A phenylalanine set in a loop of mostly polar residues marks the binding site studied on the DUF1311 domain-containing protein from Gammaproteobacteria. A helical minibinder of 94 residues was edited against this site, with each mutant built on and compared with the best design so far, the current lead. All structures and binding effects described here were computed, and none was measured.

Target sequence: MIKLFVLLLMMSAVSKAEEVNCDNAFTTYDMNVCAGHDMEQADAKLDKYLTAAKERYVDEPDVVASLDKSQQAWLTYRQIYCDGIYDLWSDGTIRGVMFASCVIALTEQHTHQLWLDYLTYMDSTDPILPEPNLARMKETDPNHSSDD

Starting binder sequence: NDSLERVMLITDEIVRKGALAYVEFSEGDPTEENAKKLVKLFTKIVARDDINEDQAIHVLFQVRKNFEKLGFDKLARQIFALMQKANARLKAKN

In silico complex, binder last:
Amino acid sequence: MIKLFVLLLMMSAVSKAEEVNCDNAFTTYDMNVCAGHDMEQADAKLDKYLTAAKERYVDEPDVVASLDKSQQAWLTYRQIYCDGIYDLWSDGTIRGVMFASCVIALTEQHTHQLWLDYLTYMDSTDPILPEPNLARMKETDPNHSSDD
Amino acid sequence: NDSLERVMLITDEIVRKGALAYVEFSEGDPTEENAKKLVKLFTKIVARDDINEDQAIHVLFQVRKNFEKLGFDKLARQIFALMQKANARLKAKN
């Protein structure tokens, strides 16, 4: 279908000496490498934002306890939901990739919700941490945030 | 250019045009106009009953990811719809 599928499989001996290019990841191996990296980044960002949220509310132990309990429940939800996504896709090599994509997306959404609820101010004060997803989704379009 | 030479070896006209459009997008200029061209050609490719659906889904996954990164959200959703169509057909075969 696309030259990269056929030719990259034949040229895999050449690419094995170099880093996987995540802008052109077409083999299952390359997709899994890139997904693993993205999962590590998403998990690390969630950890950073959750830690900041708990630190901001350190003097309110009921808030911190709720954050701990909701995080625990959310991790269980993430696993169960993405297991369902795995089952939704055909037997073959794409299932693992779709599972990983589900985990990444839910984790980024969760981090954004934590930011919105715990790391912003009601007035014009700058947030404690930057809005997550800016580097990933809005990097090249200054009008991307304009809504219809 | 090695990518262009390899594309010209593809004998199927619609598949060749799709591969060329991908090279123009990924190695050339990732504009919204080129992304729209890619969506049109992949729509025709996915409509065929003689393609490898699993391979098509892998290609479309990467295209969708690239469109999302560049902020082409509506086009990324069109690519996802093509993935779903190919997946449904693959499941029906097995």
């Amino acid at each position: 279908m696309i030259k990269l599928f056929v030719l990259l499989l034949m040229m895999s001996a050449v690419s094995k000496a170099e880093e996987v290019n995540c802008d052109n990841a077409f083999t299952t191996y390359d997709m899994n490498v890139c997904a693993g990296h993205d999962m590590e980044q998403a998990d690390a960002k969630l950890d950073k934002y959750l830690t900041a949220a708990k630190e901001r509310y350190v003097d309110e132990p009921d808030v911190v306890a709720s954050l701990d309990k909701s995080q625990q429940a959310w991790l269980t939800y993430r696993q169960i939901y993405c297991d369902g996504i795995y089952d939704l896709w055909s037997d073959g090599t794409i299932r693992g990739v779709m599972f990983a994509s589900c985990v990444i997306a839910l984790t980024e959404q969760h981090t954004h919700q934590l930011w919105l609820d715990y790391l912003t101010y009601m007035d014009s004060t700058d947030p404690i941490l930057p809005e997550p997803n800016l580097a990933r989704m809005k990097e090249t379009d200054p009008n991307h945030s304009s809504d219809d | 250019n090695d990518s262009l030479e390899r594309v010209m070896l593809i004998t199927d006209e619609i598949v060749r045009k799709g591969a060329l459009a991908y090279v123009e997008f990924s190695e050339g200029d990732p504009t919204e106009e080129n992304a729209k061209k890619l969506v049109k050609l992949f729509t025709k490719i996915v409509a065929r009953d003689d393609i490898n659906e699993d391979q098509a889904i892998h290609v479309l996954f990467q295209v969708r990811k690239n469109f999302e990164k560049l902020g082409f959200d509506k086009l990324a959703r069109q690519i996802f719809a093509l993935m779903q169509k190919a997946n449904a057909r693959l499941k029906a075969k097995n």

In the starting model, the binder's second and fourth helices met that phenylalanine, Phe26, and its loop. The fourth helix also covered a hydrophobic patch around target Met31, while the fifth lay against target Trp89.

Following F80Y, the target was predicted to be bound about as well as by the starting design, which remained the lead. Binder Phe80, on the fifth helix, rested against target Trp89, and tyrosine did the same in a shifted pose. The added hydroxyl appeared to contribute little beyond the ring.

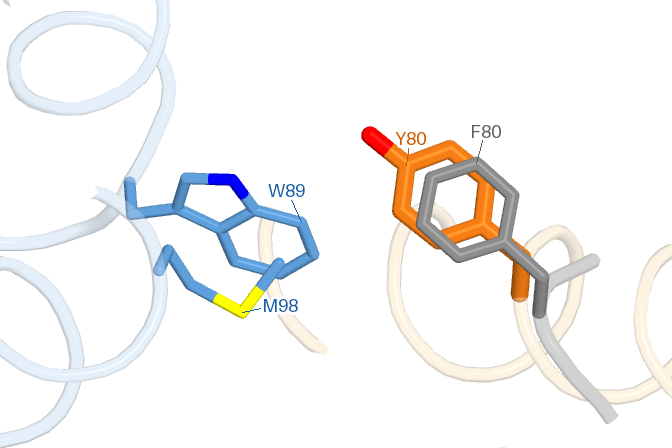
F80Y near target Trp89 and Met98, with the old side chain in gray, the new one in orange and target residues in blue. Each close-up shows one of several predicted models, with close polar atoms joined by dashes; the discussion ignores those that don't recur across predictions.

The F61L mutant registered a large predicted regression from the current lead. Binder Phe61, on the fourth helix, had nestled among target Met31, Val97, Met98 and Ser101, but with leucine the complex could not be modelled reliably. Hydrophobicity alone seemed insufficient, perhaps because a broad, flat ring fits between methionines better than a smaller, branched side chain.

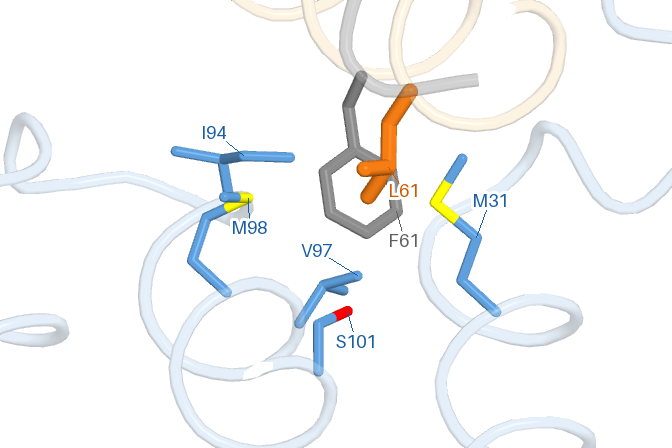
F61L with target Met31, Ile94, Val97, Met98 and Ser101.

With N87I on the binder, computed affinity decreased sharply. Asn87, on the fifth helix, had touched target Trp89 and hydrogen-bonded to both the backbone and side chain of target Ser90. An isoleucine side chain cannot form such bonds, which may explain why no dependable pose emerged.

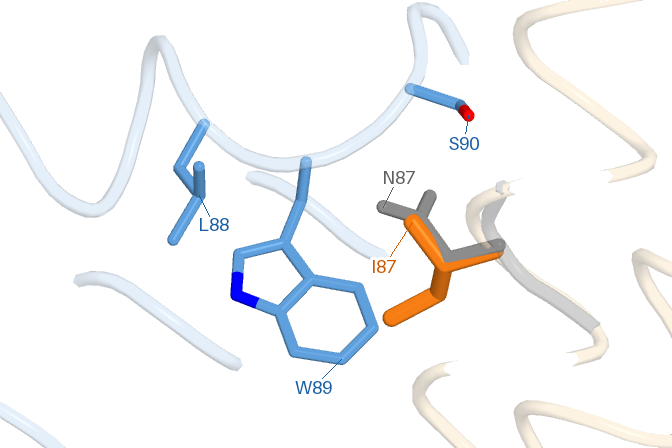
N87I laid onto the earlier pose, beside target Leu88, Trp89 and Ser90.

Per the model, Y22I+Q62S+N87L probably impaired recognition of the target severely. Binder Tyr22, on the second helix, had bonded to target Asn24 and leaned on Phe26, while binder Gln62, on the fourth, had bonded to the target backbone at Cys22, Asp23 and Ala25. Serine is probably too short to span that loop, and leucine lacks the amide of binder Asn87. The mutant's placement was uncertain, and no single edit could be blamed.

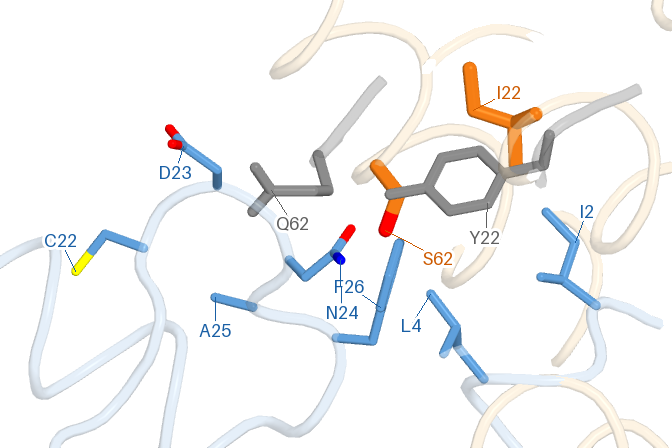
Q62S and Y22I laid onto the earlier pose, along the target loop from Cys22 to Phe26.

Put simply, Y22A+M83E was predicted to make the binder stick far less tightly. Alanine removed the binder ring that had met target Phe26, and glutamate put a charge where binder Met83, on the fifth helix, had contacted target Trp89 and Met98. Either loss of nonpolar surface could account for the absence of a trustworthy complex.

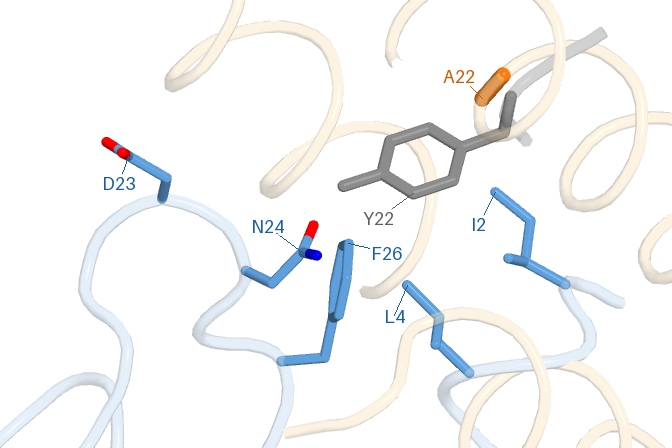
Y22A laid onto the earlier pose, near target Asp23, Asn24 and Phe26.

For the F42I mutant, predicted affinity stayed about level with the current lead. Neither residue at this third-helix position kept in contact with the target. The pose moved and binder Asp54 gained a hydrogen bond to target Thr93, without evident benefit.

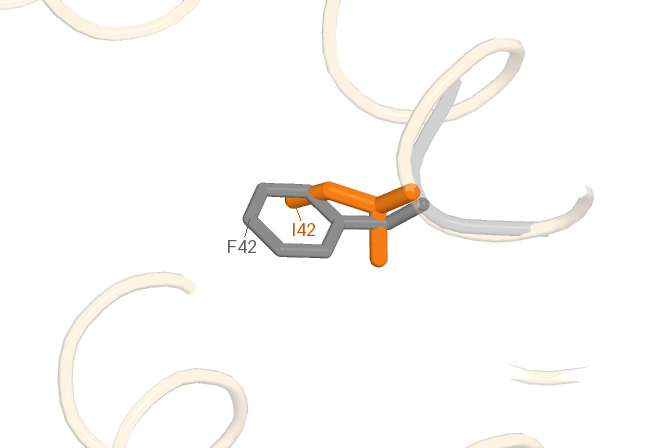
F42I with the old binder laid onto the new pose and no target residue close enough to draw.

Following I10E, the target was expected to be held about as well as before. This binder loop position made no steady target contact in either form. As the pose shifted, binder Val23 reached target Phe26 and binder Ser26 bonded to target Asn24, while binder Asn66 lost its bond to the target Asp23 backbone. These changes may have offset one another.

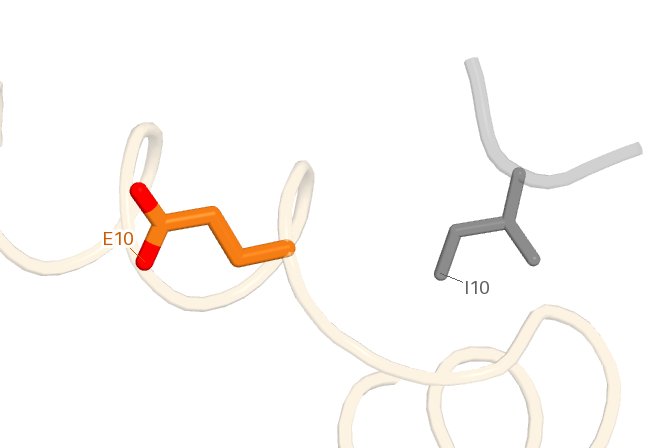
I10E with the old binder laid onto the new pose and no target residue within drawing range.

The F42L+E68N mutant registered essentially no predicted change from the current lead. Binder position 42 still lacked a lasting contact, and position 68, on the fourth helix, only grazed target Arg136 before and after. In an altered pose, binder Arg6 bonded to the target Ser12 backbone and binder Gln55 met target Leu8, to no apparent advantage.

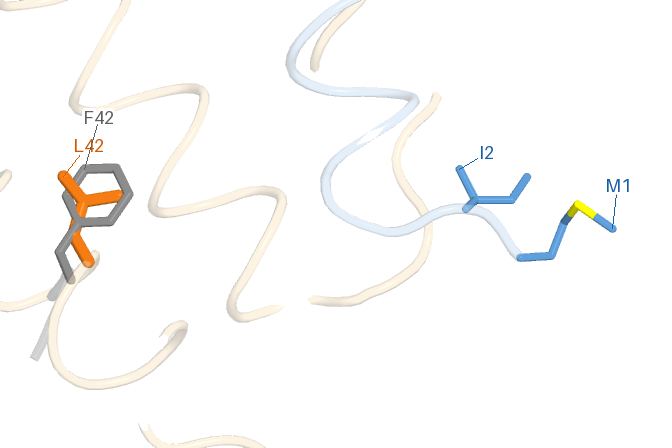
F42L near target Met1 and Ile2.

With A56S on the binder, modelled affinity roughly matched that of the starting design, which was still the lead. Although on the fourth helix, neither alanine nor serine engaged the target steadily, so the new hydroxyl presumably had little to act on.

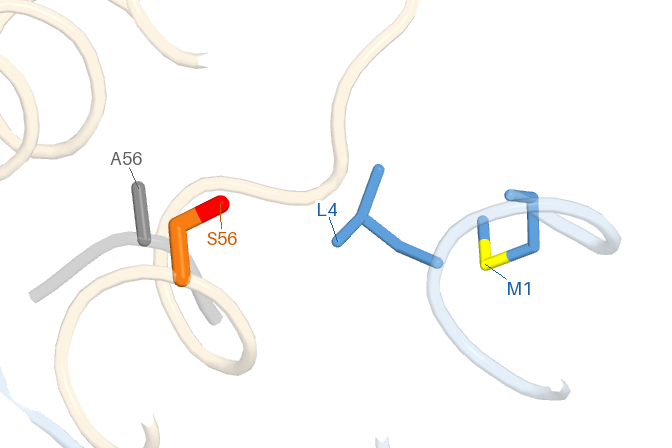
A56S near target Met1 and Leu4.

Per the model, D2N probably enhanced recognition of the target, and this mutant became the current lead. Neither residue at this first-helix position held a target contact, but the pose changed. Binder Ser3 now touched and hydrogen-bonded to target Asn24, which lost its bond to binder Tyr22, and binder Arg6 formed a salt bridge with target Asp30. Removing a negative charge may have eased the helix toward this acidic region, an indirect effect that the contacts alone could not establish.

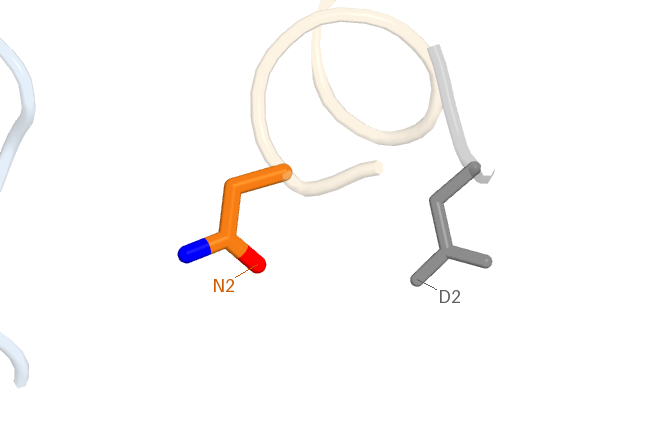
D2N with the old binder laid onto the new pose and no target residue near enough to show.

In short, K69Y was predicted to leave the binder sticking much as before, and it was not kept. Lys69, on the fourth helix, had formed a salt bridge with target Asp23, whereas tyrosine lay against target Arg136. That new contact may have compensated for the bridge and for contacts lost at target Asn24 and Ala25.

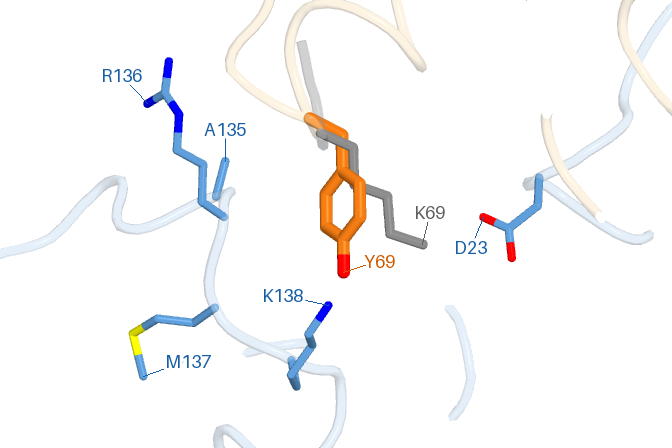
K69Y with target Asp23 and the stretch from Ala135 to Lys138.

For the R6S+A19L+Y22F mutant, predicted affinity fell far below that of the current lead. Serine gave up the salt bridge from binder Arg6 to target Asp30. On the binder's second helix, Leu19 and Phe22 still met target Phe26, but the bond from Tyr22 to the target Asp23 backbone was gone. Binder Ser3 and Ser26 also lost contacts with target Asn24, as did binder Val7 with target Phe26. A weakened polar network was a plausible cause, although the edits were not separated.

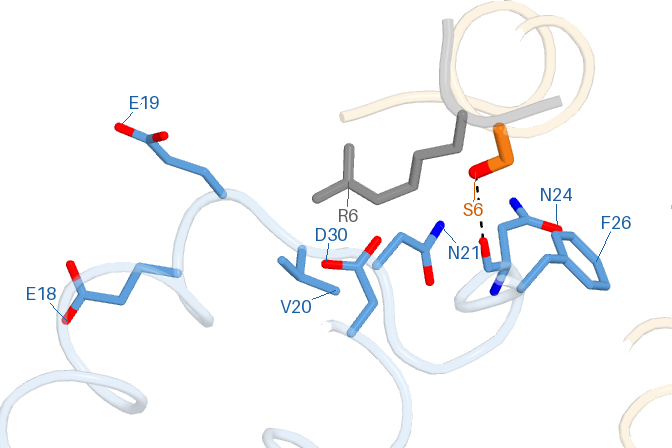
R6S with nearby target residues including Asn24, Phe26 and Asp30.

Following F61D, the target was predicted to be bound far worse than by the current lead, and no credible pose was found. A short, charged side chain replaced the ring among target Met31, Val97, Met98 and Ser101. Burying a carboxylate is costly, but the earlier leucine result suggested that losing the ring was damaging in itself.

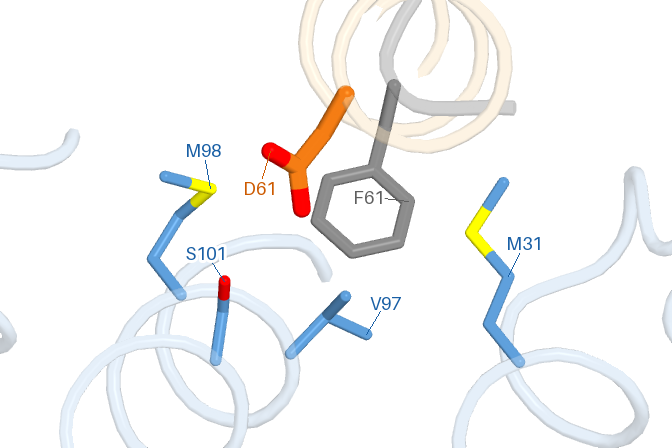
F61D laid onto the earlier pose, with target Met31, Val97, Met98 and Ser101.

The H58F+N87L mutant registered a predicted regression from the current lead. Binder His58, on the fourth helix, had hydrogen-bonded to target Thr28 and Thr93; phenylalanine touched more of that surface but made neither bond. Binder Leu87 stayed against target Trp89 without the asparagine's bonds to Leu88 and Ser90. The pose shifted, bringing binder Asp54 onto target Thr93 but costing binder Gln62 some loop contacts. Added nonpolar contact apparently failed to repay the lost bonds, with each edit's share unknown.

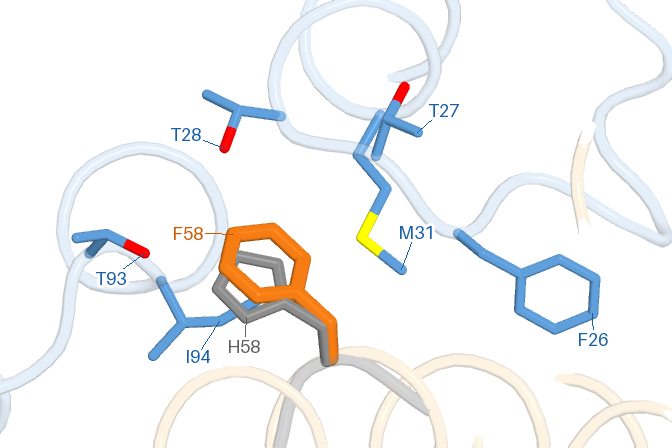
H58F with the old binder laid onto the new pose, near target Thr28, Met31, Thr93 and Ile94.

With H58S+V63A on the binder, computed affinity increased, and both edits joined D2N in the current lead. Ser58 retained only the contact with target Met31, and binder position 63, on the same helix, had no persistent target partner in either form. Binder Asp54 gained a bond to the target Thr93 backbone, and binder Phe61 reached target Ile94. A smaller residue at 58 may have let the helix settle, but neither edit was tested alone. The same gains had also appeared with H58F+N87L, so they could not fully explain the improvement.

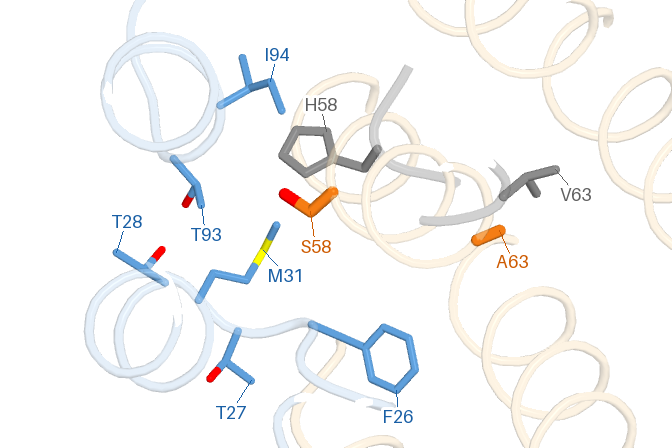
H58S and V63A with target Phe26, Thr27, Thr28, Met31, Thr93 and Ile94.

Per the model, D73T probably left recognition of the target intact, and the lead was unchanged. This fifth-helix position exchanged a salt bridge with target Arg136 for contact with target Glu139, apparently an even trade.

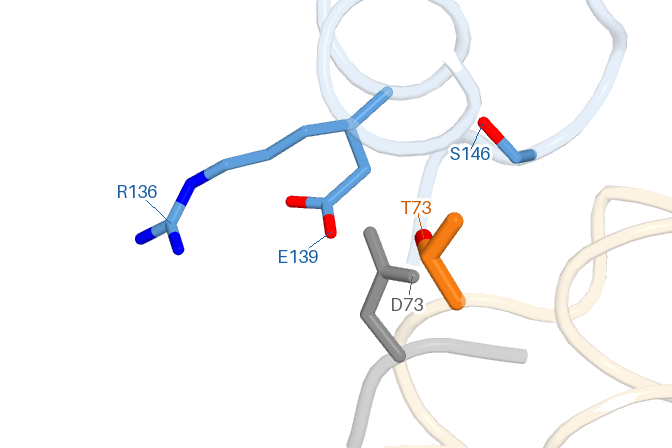
D73T with target Arg136, Glu139 and Ser146.

Put simply, Y22Q+E68Q+D73T was predicted to make the binder stick more tightly, and all three edits were kept. Binder Gln22 stayed against target Phe26 without the tyrosine's bond to the target Asp23 backbone, which binder Asn66 now engaged. Binder Glu68 had lacked a steady partner, whereas Gln68 touched and hydrogen-bonded to target Glu139. Binder Thr73 gave up the bridge to target Arg136 and only brushed Glu139, while binder Ile57 gained contact with target Trp89. Removing negative charge near Glu139 plausibly helped. Since D73T alone had been neutral, the gain probably required at least one of the glutamines.

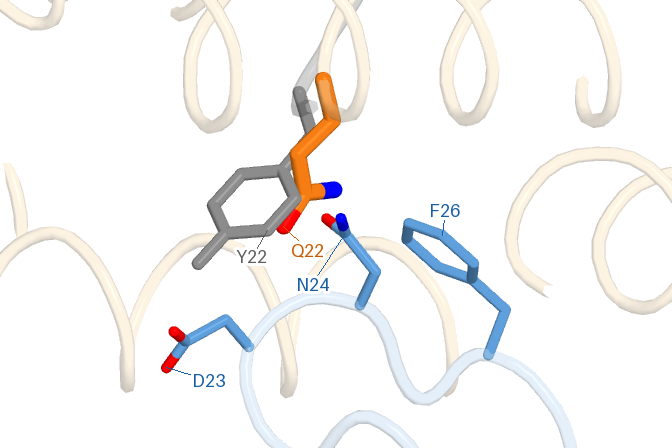
Y22Q with target Asp23, Asn24 and Phe26.

The best design overall was therefore D2N+Y22Q+H58S+V63A+E68Q+D73T. It was predicted to bind far better than the starting design, and its interface was modelled with confidence.

Final binder sequence: NNSLERVMLITDEIVRKGALAQVEFSEGDPTEENAKKLVKLFTKIVARDDINEDQAISVLFQARKNFQKLGFTKLARQIFALMQKANARLKAKN

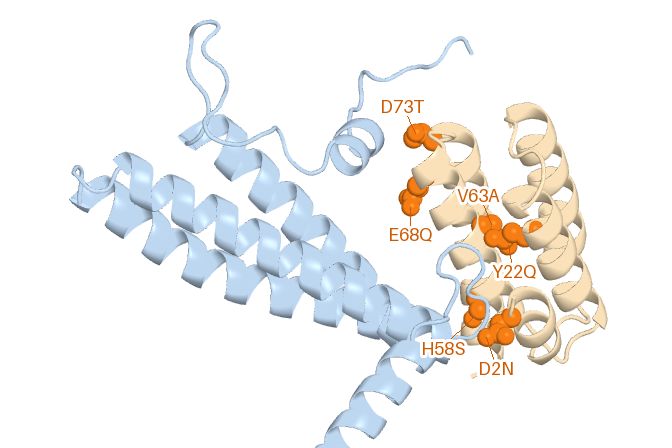
The final complex, with the target in pale blue, the binder in pale orange and side chains that differ from the start as orange spheres.

Taken together, the predictions most clearly favored a binder with an aromatic ring at position 61, in the patch around target Met31 and Met98, and a hydrogen-bonding asparagine at 87, beside target Leu88 to Ser90. Leucine or aspartate at 61 and aliphatic residues at 87 were the substitutions to avoid. On the weaker evidence of combined edits, they favored keeping binder Arg6 against target Asp30, the long amide of binder Gln62 along the target loop backbone, and nonpolar binder Met83 on target Trp89. At binder position 58, serine fared better than phenylalanine, and position 22 could cover target Phe26 without being aromatic. Edits at binder positions 10, 42, 56, 69 and 80 changed little. Around the edges of this acidic site, the predictions favored neutral amides over carboxylates, at binder position 2 and, less certainly, at 68.